Interviewer: The starting design is an 81-residue minibinder against a bacterial PilZ domain-containing protein.

The target: MSTHVKPQTARPGVLSLNVSSRSALYAAYMPFLSHAGLFVPTSKHYTLGDEVFMLVQLMDDPTRHPVAGRVAWITPPGAQGGKTQGVGVQFADDDAGKVLRGRIEQILGSHLGSSRPRHTV

The starting binder: GPTAGQKRRFARRAKRGLKRLYRRRGEEIPDEDLEMIIATALRRNPSLREAIQWLRRVFRPDFSDADLDELEAFALRDLAQ

Backbone model:
Amino acid sequence: MSTHVKPQTARPGVLSLNVSSRSALYAAYMPFLSHAGLFVPTSKHYTLGDEVFMLVQLMDDPTRHPVAGRVAWITPPGAQGGKTQGVGVQFADDDAGKVLRGRIEQILGSHLGSSRPRHTV
Amino acid sequence: GPTAGQKRRFARRAKRGLKRLYRRRGEEIPDEDLEMIIATALRRNPSLREAIQWLRRVFRPDFSDADLDELEAFALRDLAQ
């Protein structure tokens, strides 16, 4: 299973994401956003600037990271290049967002500079 | 700002209100998830009115304005702003 950032539990503005591999995390991670962010596959309709809330689990860590954010990117259904429909969520400028960002960057380590394709760029 | 008691009552009501809205759609959402969302709303916002407005924005994709008005009225009933 190559990419497993899924919206789980409830169909709210709440997004439950289980990112089960370093490769999936790299593909979802958006370090280029202010305060960084994550791409979330979803068919739900959003507008840029919409507020969202995420519960994010990373790899084998049972910690659920409660992170507020805003929609900063939208990939529509049927997007060219085989891109997955979904939204990029910029983390809020708060402690929860900084903790998650730090943990993601720790996991990715040397892969942060990779030129491999991501969901968004 | 709101007292600890007011925050607890708000949180209980917001959780019950959101569960009711999801059940009308034939859906369930884990208590723990709602508790974390509501705790986040209270941490990010200095007043109960601001906290419920944040929750409304977060849940807007899933519920009508009428549903969210109902949630707001229930969560804030007899509480300070």

How does it sit?

Designer: Every structure and outcome here is computed, and none of these binders has been made or measured. The binder lays helices 2 and 3 against the target's strands. Its M36, I37, T40 and W54 cover a hydrophobic patch formed by target V14, F53, L55 and P66. Around that, binder D33, R44, R57 and R60 form salt bridges with target R64, D94, E51 and D50, respectively. Binder Y22, V58 and D62 meet a target loop at P12 and G13.

Interviewer: Each trial is compared with the parent sequence, meaning the best design so far, and every swap is in the binder. How does V58Y look for binding?

Designer: Very poor; predicted binding deteriorates sharply. Binder V58, in helix 3, rests against target G13, and with tyrosine there is no reliable placement for the binder. Glycine lets a neighbour come close to the backbone, so there is probably little room for a ring.

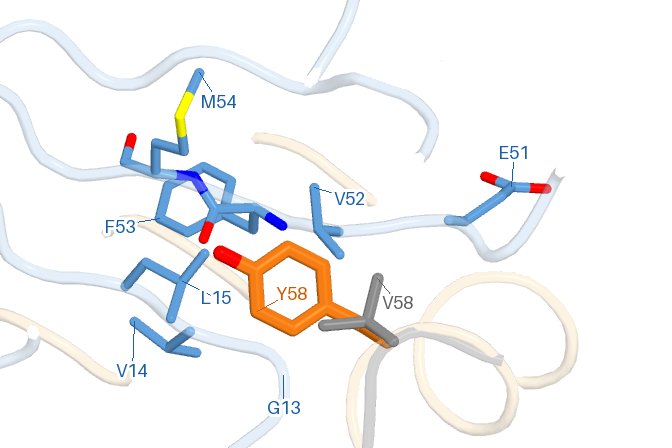
V58Y laid onto the parent's pose, with the old side chain gray, the new one orange, and target residues including G13, V14 and F53 blue. Only one of the repeated predictions is pictured each time, with dashes for its possible hydrogen bonds; the discussion ignores those that don't recur across predictions.

Interviewer: True or false: R57K would cost the binder some predicted binding.

Designer: False; it stays about level. Lysine keeps this helix 3 position's salt bridge to target E51, though not arginine's packing against it, and binder V58 shifts from target G13 to F53. The positive charge may be what matters. With no gain, the parent sequence stands.

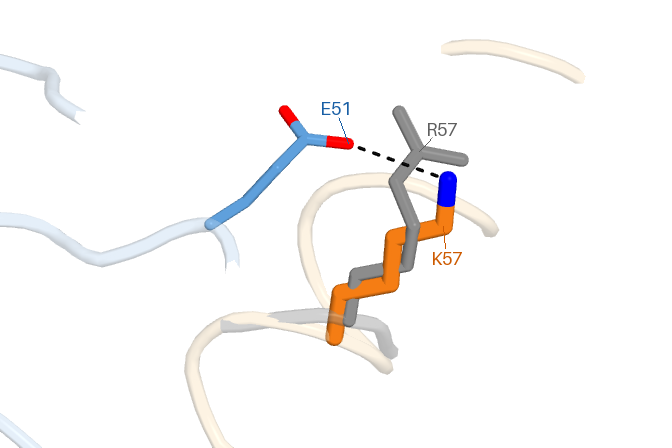
R57K beside target E51.

Interviewer: V58H: keep or toss, binding-wise?

Designer: Toss; modelled binding worsens. Valine's fit against target G13 gives way to an uncertain pose. Histidine does less harm than tyrosine, which would fit a smaller ring that is still too bulky.

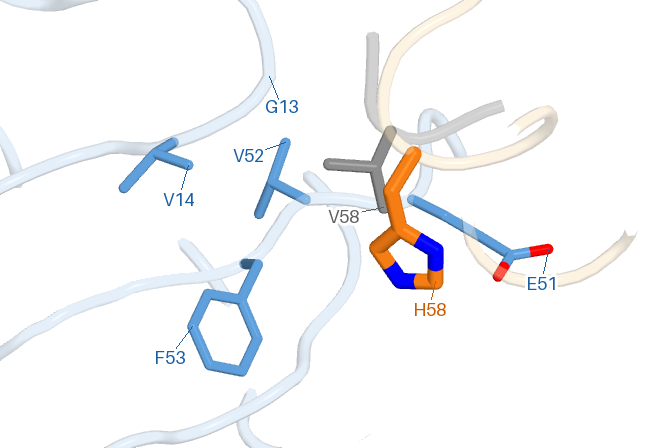
V58H near target G13, V14, E51 and F53.

Interviewer: Suppose R44V were present. Would you expect a poorer binder?

Designer: Yes, a poorer one is predicted. From helix 2, binder R44 lies against target A68 and pairs with D94. Valine has neither the reach nor the charge for that, which may be why no clear binding mode emerges.

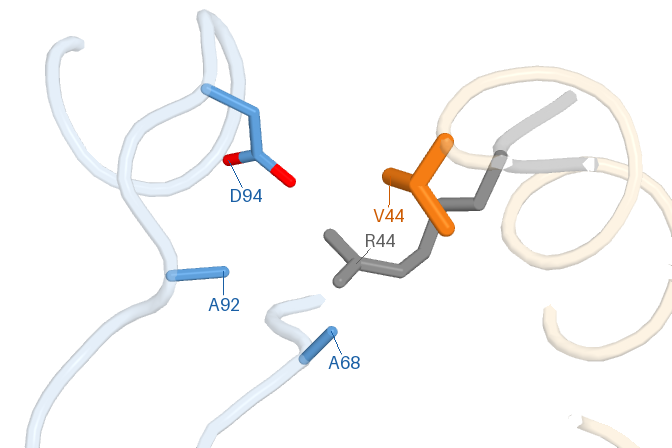
R44V with target A68, A92 and D94.

Interviewer: How does E32K+R44K look for binding?

Designer: Poor; computed binding drops. In the parent sequence, binder E32 only grazes target R64, while R44 pairs with target D94. The variant's placement is unresolved. K32 might repel that target arginine, or K44 might be an inadequate partner for the aspartate, but the effects can't be separated.

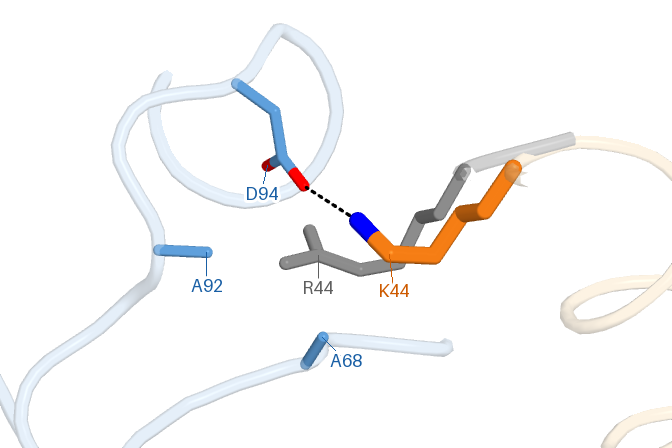
R44K with target A68, A92 and D94.

Interviewer: True or false: I37W+F59I would weaken predicted binding.

Designer: True, and by a lot. Binder I37 nestles against target V14 and F53, whereas F59 just brushes the target's P12 to V14 stretch. With both swapped, the binder finds no convincing seat. Tryptophan crowding the hydrophobic patch is plausible, though F59I could contribute.

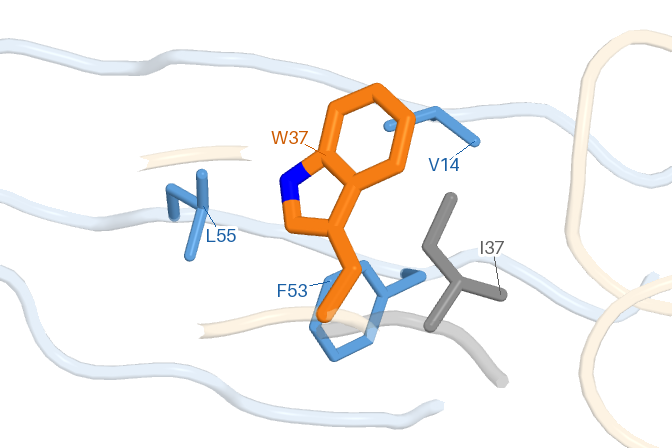
I37W among target V14, F53 and L55.

Interviewer: E28I+V58M: keep or toss?

Designer: Toss; binding is expected to worsen. Binder E28 is in a loop with no lasting target contact, V58 touches target G13, and the variant's pose is doubtful. Another larger side chain at 58 fits the crowding idea, without clearing E28I.

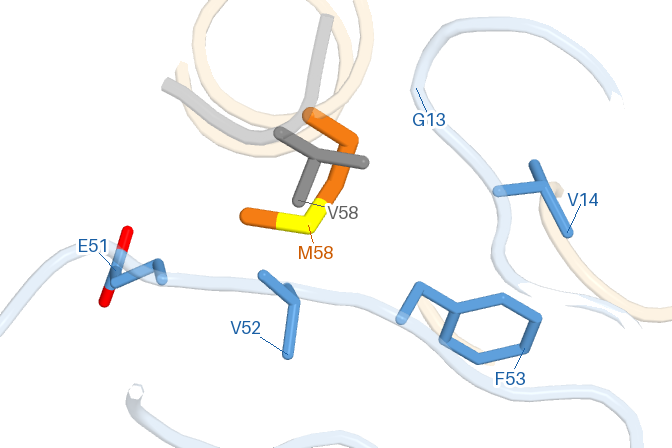
V58M near target G13, V14, E51 and F53.

Interviewer: Suppose W54L were present. Would the prediction be a poorer binder?

Designer: Yes, a poorer one. Binder W54, in helix 3, leans on target F53 and hydrogen-bonds to E51. Leucine has less surface and no side-chain donor, and either loss could explain why the binder can no longer be placed with confidence.

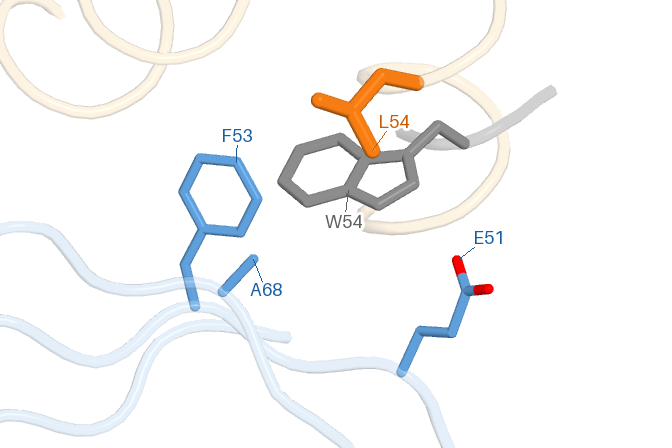
W54L with target E51, F53 and A68.

Interviewer: How does I37V+T40S look for binding?

Designer: Very promising: predicted binding improves greatly, and this becomes the parent sequence. Both helix 2 residues shrink yet keep their partners, V37 against target V14 and F53, and S40 against F53. Binder Y22 gains a hydrogen bond to the backbone of target G13, and binder D33 now meets target V14, while binder V58 comes off G13. The trimming may let the helix settle better, but neither swap can take the credit alone.

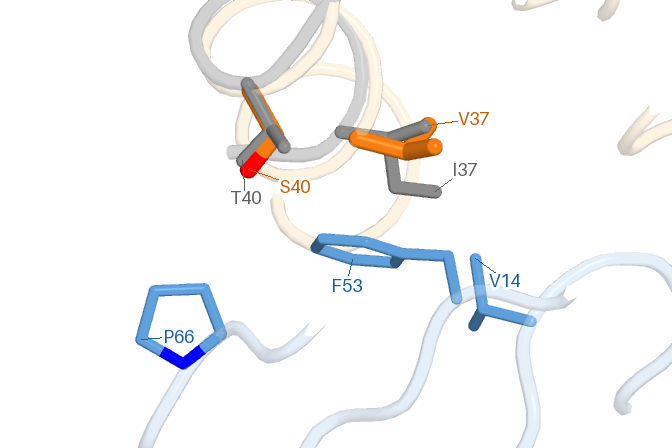
I37V+T40S with target V14, F53 and P66.

Interviewer: True or false: P30D+V37W would cost some predicted binding.

Designer: True, a great deal. Binder P30, in a loop, lies against target R11, and V37 against target V14 and F53. The variant has no dependable pose. Both designs with tryptophan at 37 fare badly, suggesting that it is too big, although each carries a second swap.

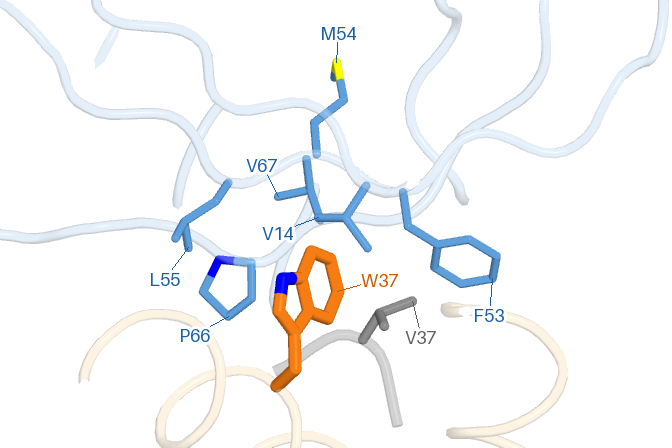
V37W among target V14, F53, L55 and P66.

Interviewer: N45F+E50A: keep or toss, binding-wise?

Designer: Keep; modelled binding improves, so both join the parent sequence. Neither binder position, 45 in a loop or 50 in helix 3, consistently touches the target before or after. Binder D33 even loses a salt bridge to target R11. The contacts don't explain this gain.

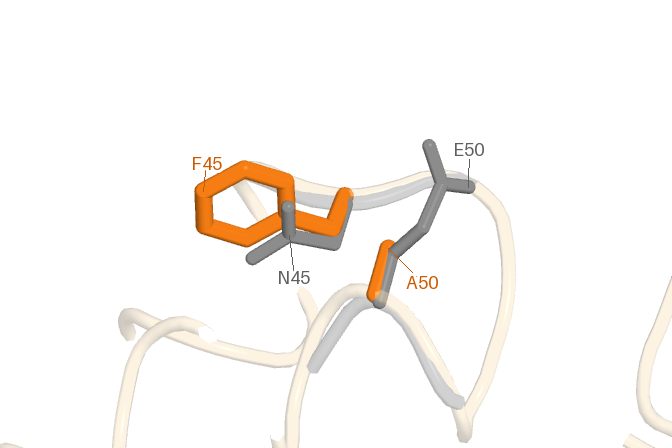
N45F+E50A, with the old binder laid onto the new pose and no target residue near enough to draw.

Interviewer: Suppose E32Q+S40N were present. Would you expect a poorer binder?

Designer: Yes, the prediction is far poorer. In this parent sequence, binder E32 forms a salt bridge with target R64, which neutral glutamine only skims. Binder N40 still meets target F53, as serine does. The lost charge pair could be responsible, as could a larger polar group beside that ring.

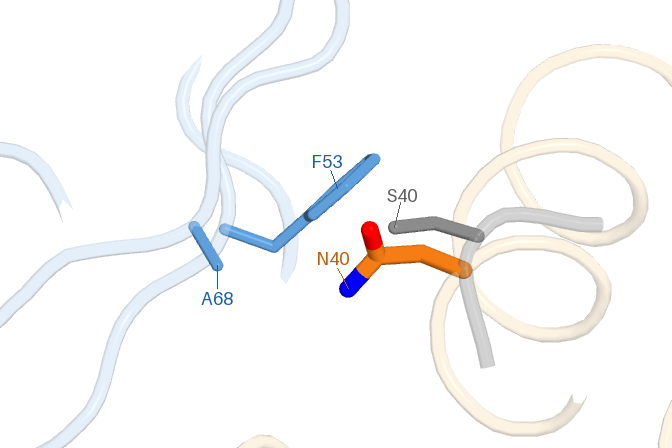
S40N beside target F53 and A68.

Interviewer: How does D33K+R57S look for binding?

Designer: Very poor; computed binding falls steeply. Binder D33 lies against target L55 and pairs with R64, while binder R57 pairs with target E51. The swaps reverse one charge and remove the other, leaving the pose undetermined. Lost charge complementarity is the likely cause, with each swap's share unknown.

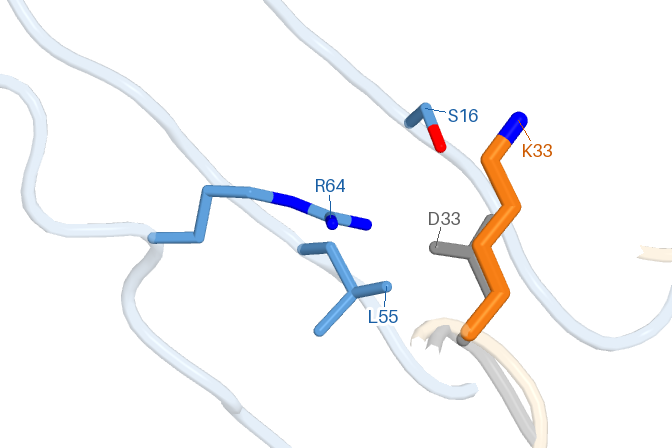
D33K laid onto the parent's pose, near target S16, L55 and R64.

Interviewer: True or false: S47T would reduce predicted binding.

Designer: False; it is about the same. This binder loop position makes no sustained contact with the target as serine or threonine, so the added methyl probably has little to affect. The parent sequence keeps serine.

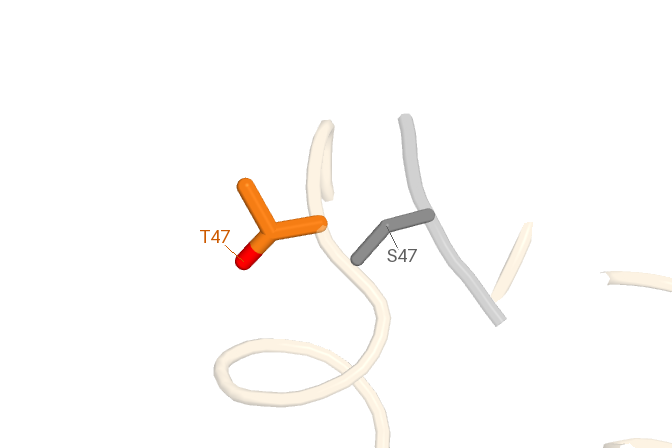
S47T, with no target residue close enough to show.

Interviewer: R44V+D62Q: keep or toss?

Designer: Toss; expected binding is much worse. Binder R44 pairs with target D94, while D62, in helix 3, sits against target P12 and hydrogen-bonds to the G13 backbone. No trustworthy arrangement emerges for the variant. R44V hurts on its own in the starting design, so the cost of D62Q is unclear.

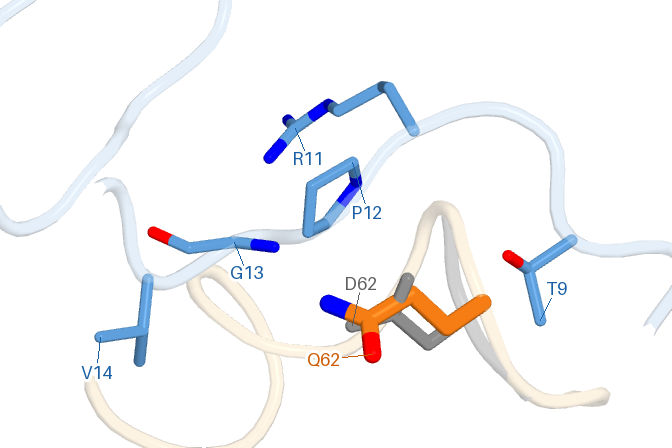
D62Q laid onto the parent's pose, by target R11, P12 and G13.

Interviewer: Suppose D33P+D62Y were present. Would predicted binding be poorer?

Designer: Yes, far poorer. Binder D33 engages target L55 and R64, and D62 holds the target loop at P12 and G13. Without them the binder's position is uncertain. Proline removes a charge and may distort helix 2, while tyrosine may be too bulky for aspartate's place.

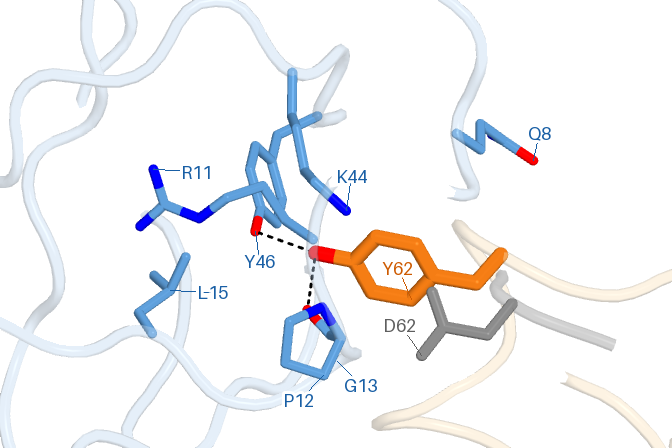
D62Y near target R11, P12, G13 and K44.

Interviewer: How does G26A+W54F look for binding?

Designer: Very poor; modelled binding deteriorates markedly. Binder loop position 26 has no steady partner either way. F54 lies against target F53 and A68 but lacks tryptophan's hydrogen bond to E51. Leucine can't make that bond either, which suggests it matters, though replacing a loop glycine could also strain the binder.

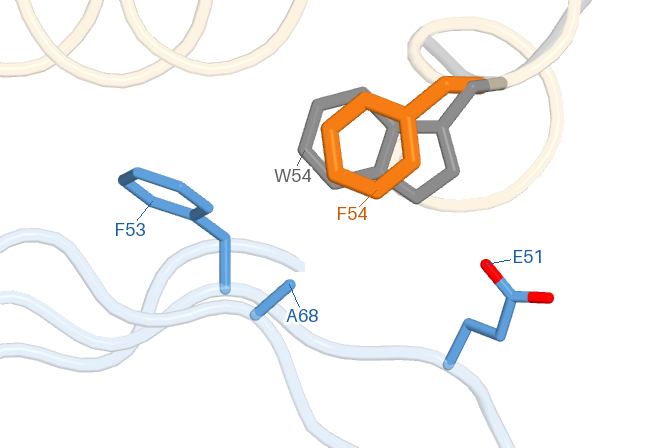
W54F with target E51, F53 and A68.

Interviewer: True or false: V37L would cost the binder some predicted binding.

Designer: False; it gains a great deal, and this becomes the parent sequence. Valine touches target V14 and F53. Leucine keeps F53, while binder I29, in a loop, takes up V14. Leucine favors helices more than the beta-branched valine and isoleucine, and may suit this spot without tryptophan's bulk.

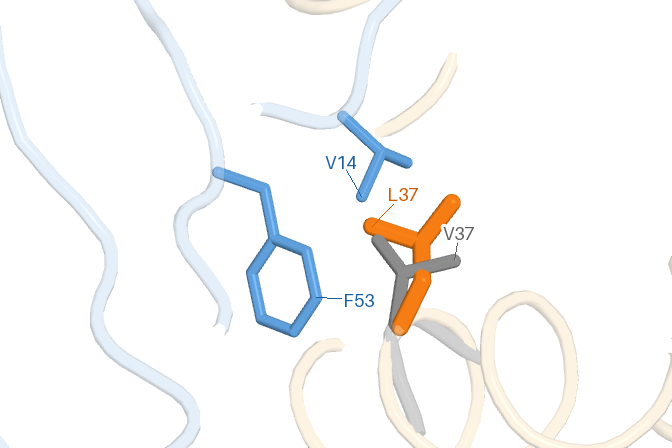
V37L beside target V14 and F53.

Interviewer: S40I+R57N: keep or toss, binding-wise?

Designer: Toss; computed binding worsens. Binder position 40 moves from target F53 to P66. N57 still lies against target E51, but with a hydrogen bond replacing the salt bridge. Binder R44 and V58 gain packing against target D94 and E51, respectively, while binder I29 loses target V14. Either the added bulk or the missing charge might outweigh those gains.

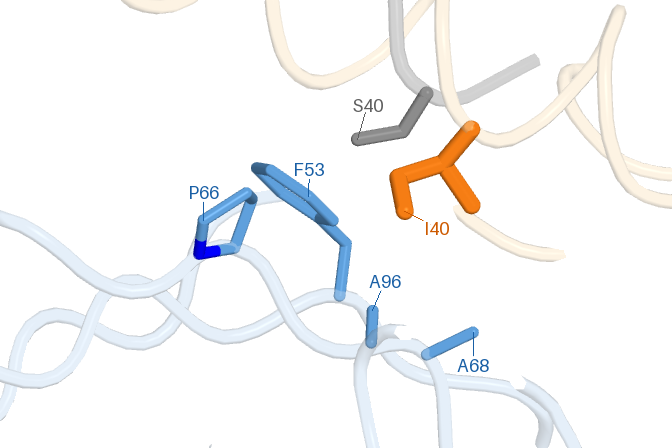
S40I among target F53, P66, A68 and A96.

Interviewer: Which design comes out best overall?

Designer: The one carrying I37L+T40S+N45F+E50A relative to the start. It is predicted to bind far better than the starting design, with a confidently modelled interface.

Its sequence: GPTAGQKRRFARRAKRGLKRLYRRRGEEIPDEDLEMLIASALRRFPSLRAAIQWLRRVFRPDFSDADLDELEAFALRDLAQ

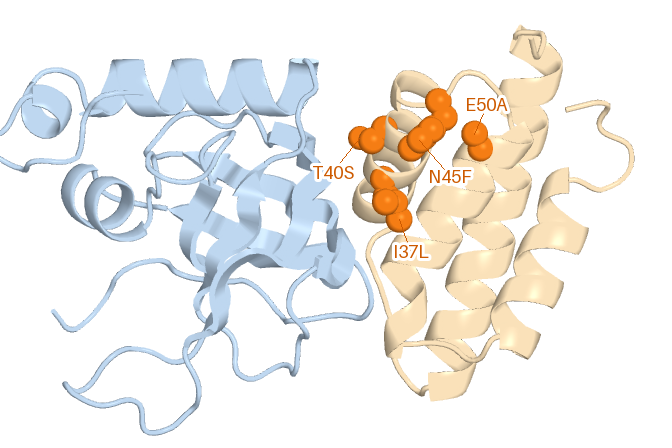
The whole final complex, with the target pale blue, the binder pale orange and the side chains that differ from the start as orange spheres.

Interviewer: What does this target want from a binder?

Designer: The predictions favor closely fitted cover for the hydrophobic patch around target F53. On the binder, that means leucine at 37, a small residue such as serine at 40, and tryptophan at 54, which also hydrogen-bonds to target E51. The case for serine rests on paired swaps. Binder M36 covers target L55 and P66, though no trial varies it.

Around the patch, they favor complementary charges: acidic binder residues at 32 and 33 facing target R64, arginine at 44 for target D94, and arginine or lysine at 57 for target E51. At the target's P12 and G13 loop, they favor a compact valine at binder 58, with binder Y22, F59 and D62 alongside.

The things to avoid, on these predictions, are tryptophan at binder 37, larger side chains at 40 or 58, smaller hydrophobic substitutes for W54, and removing or reversing those charges.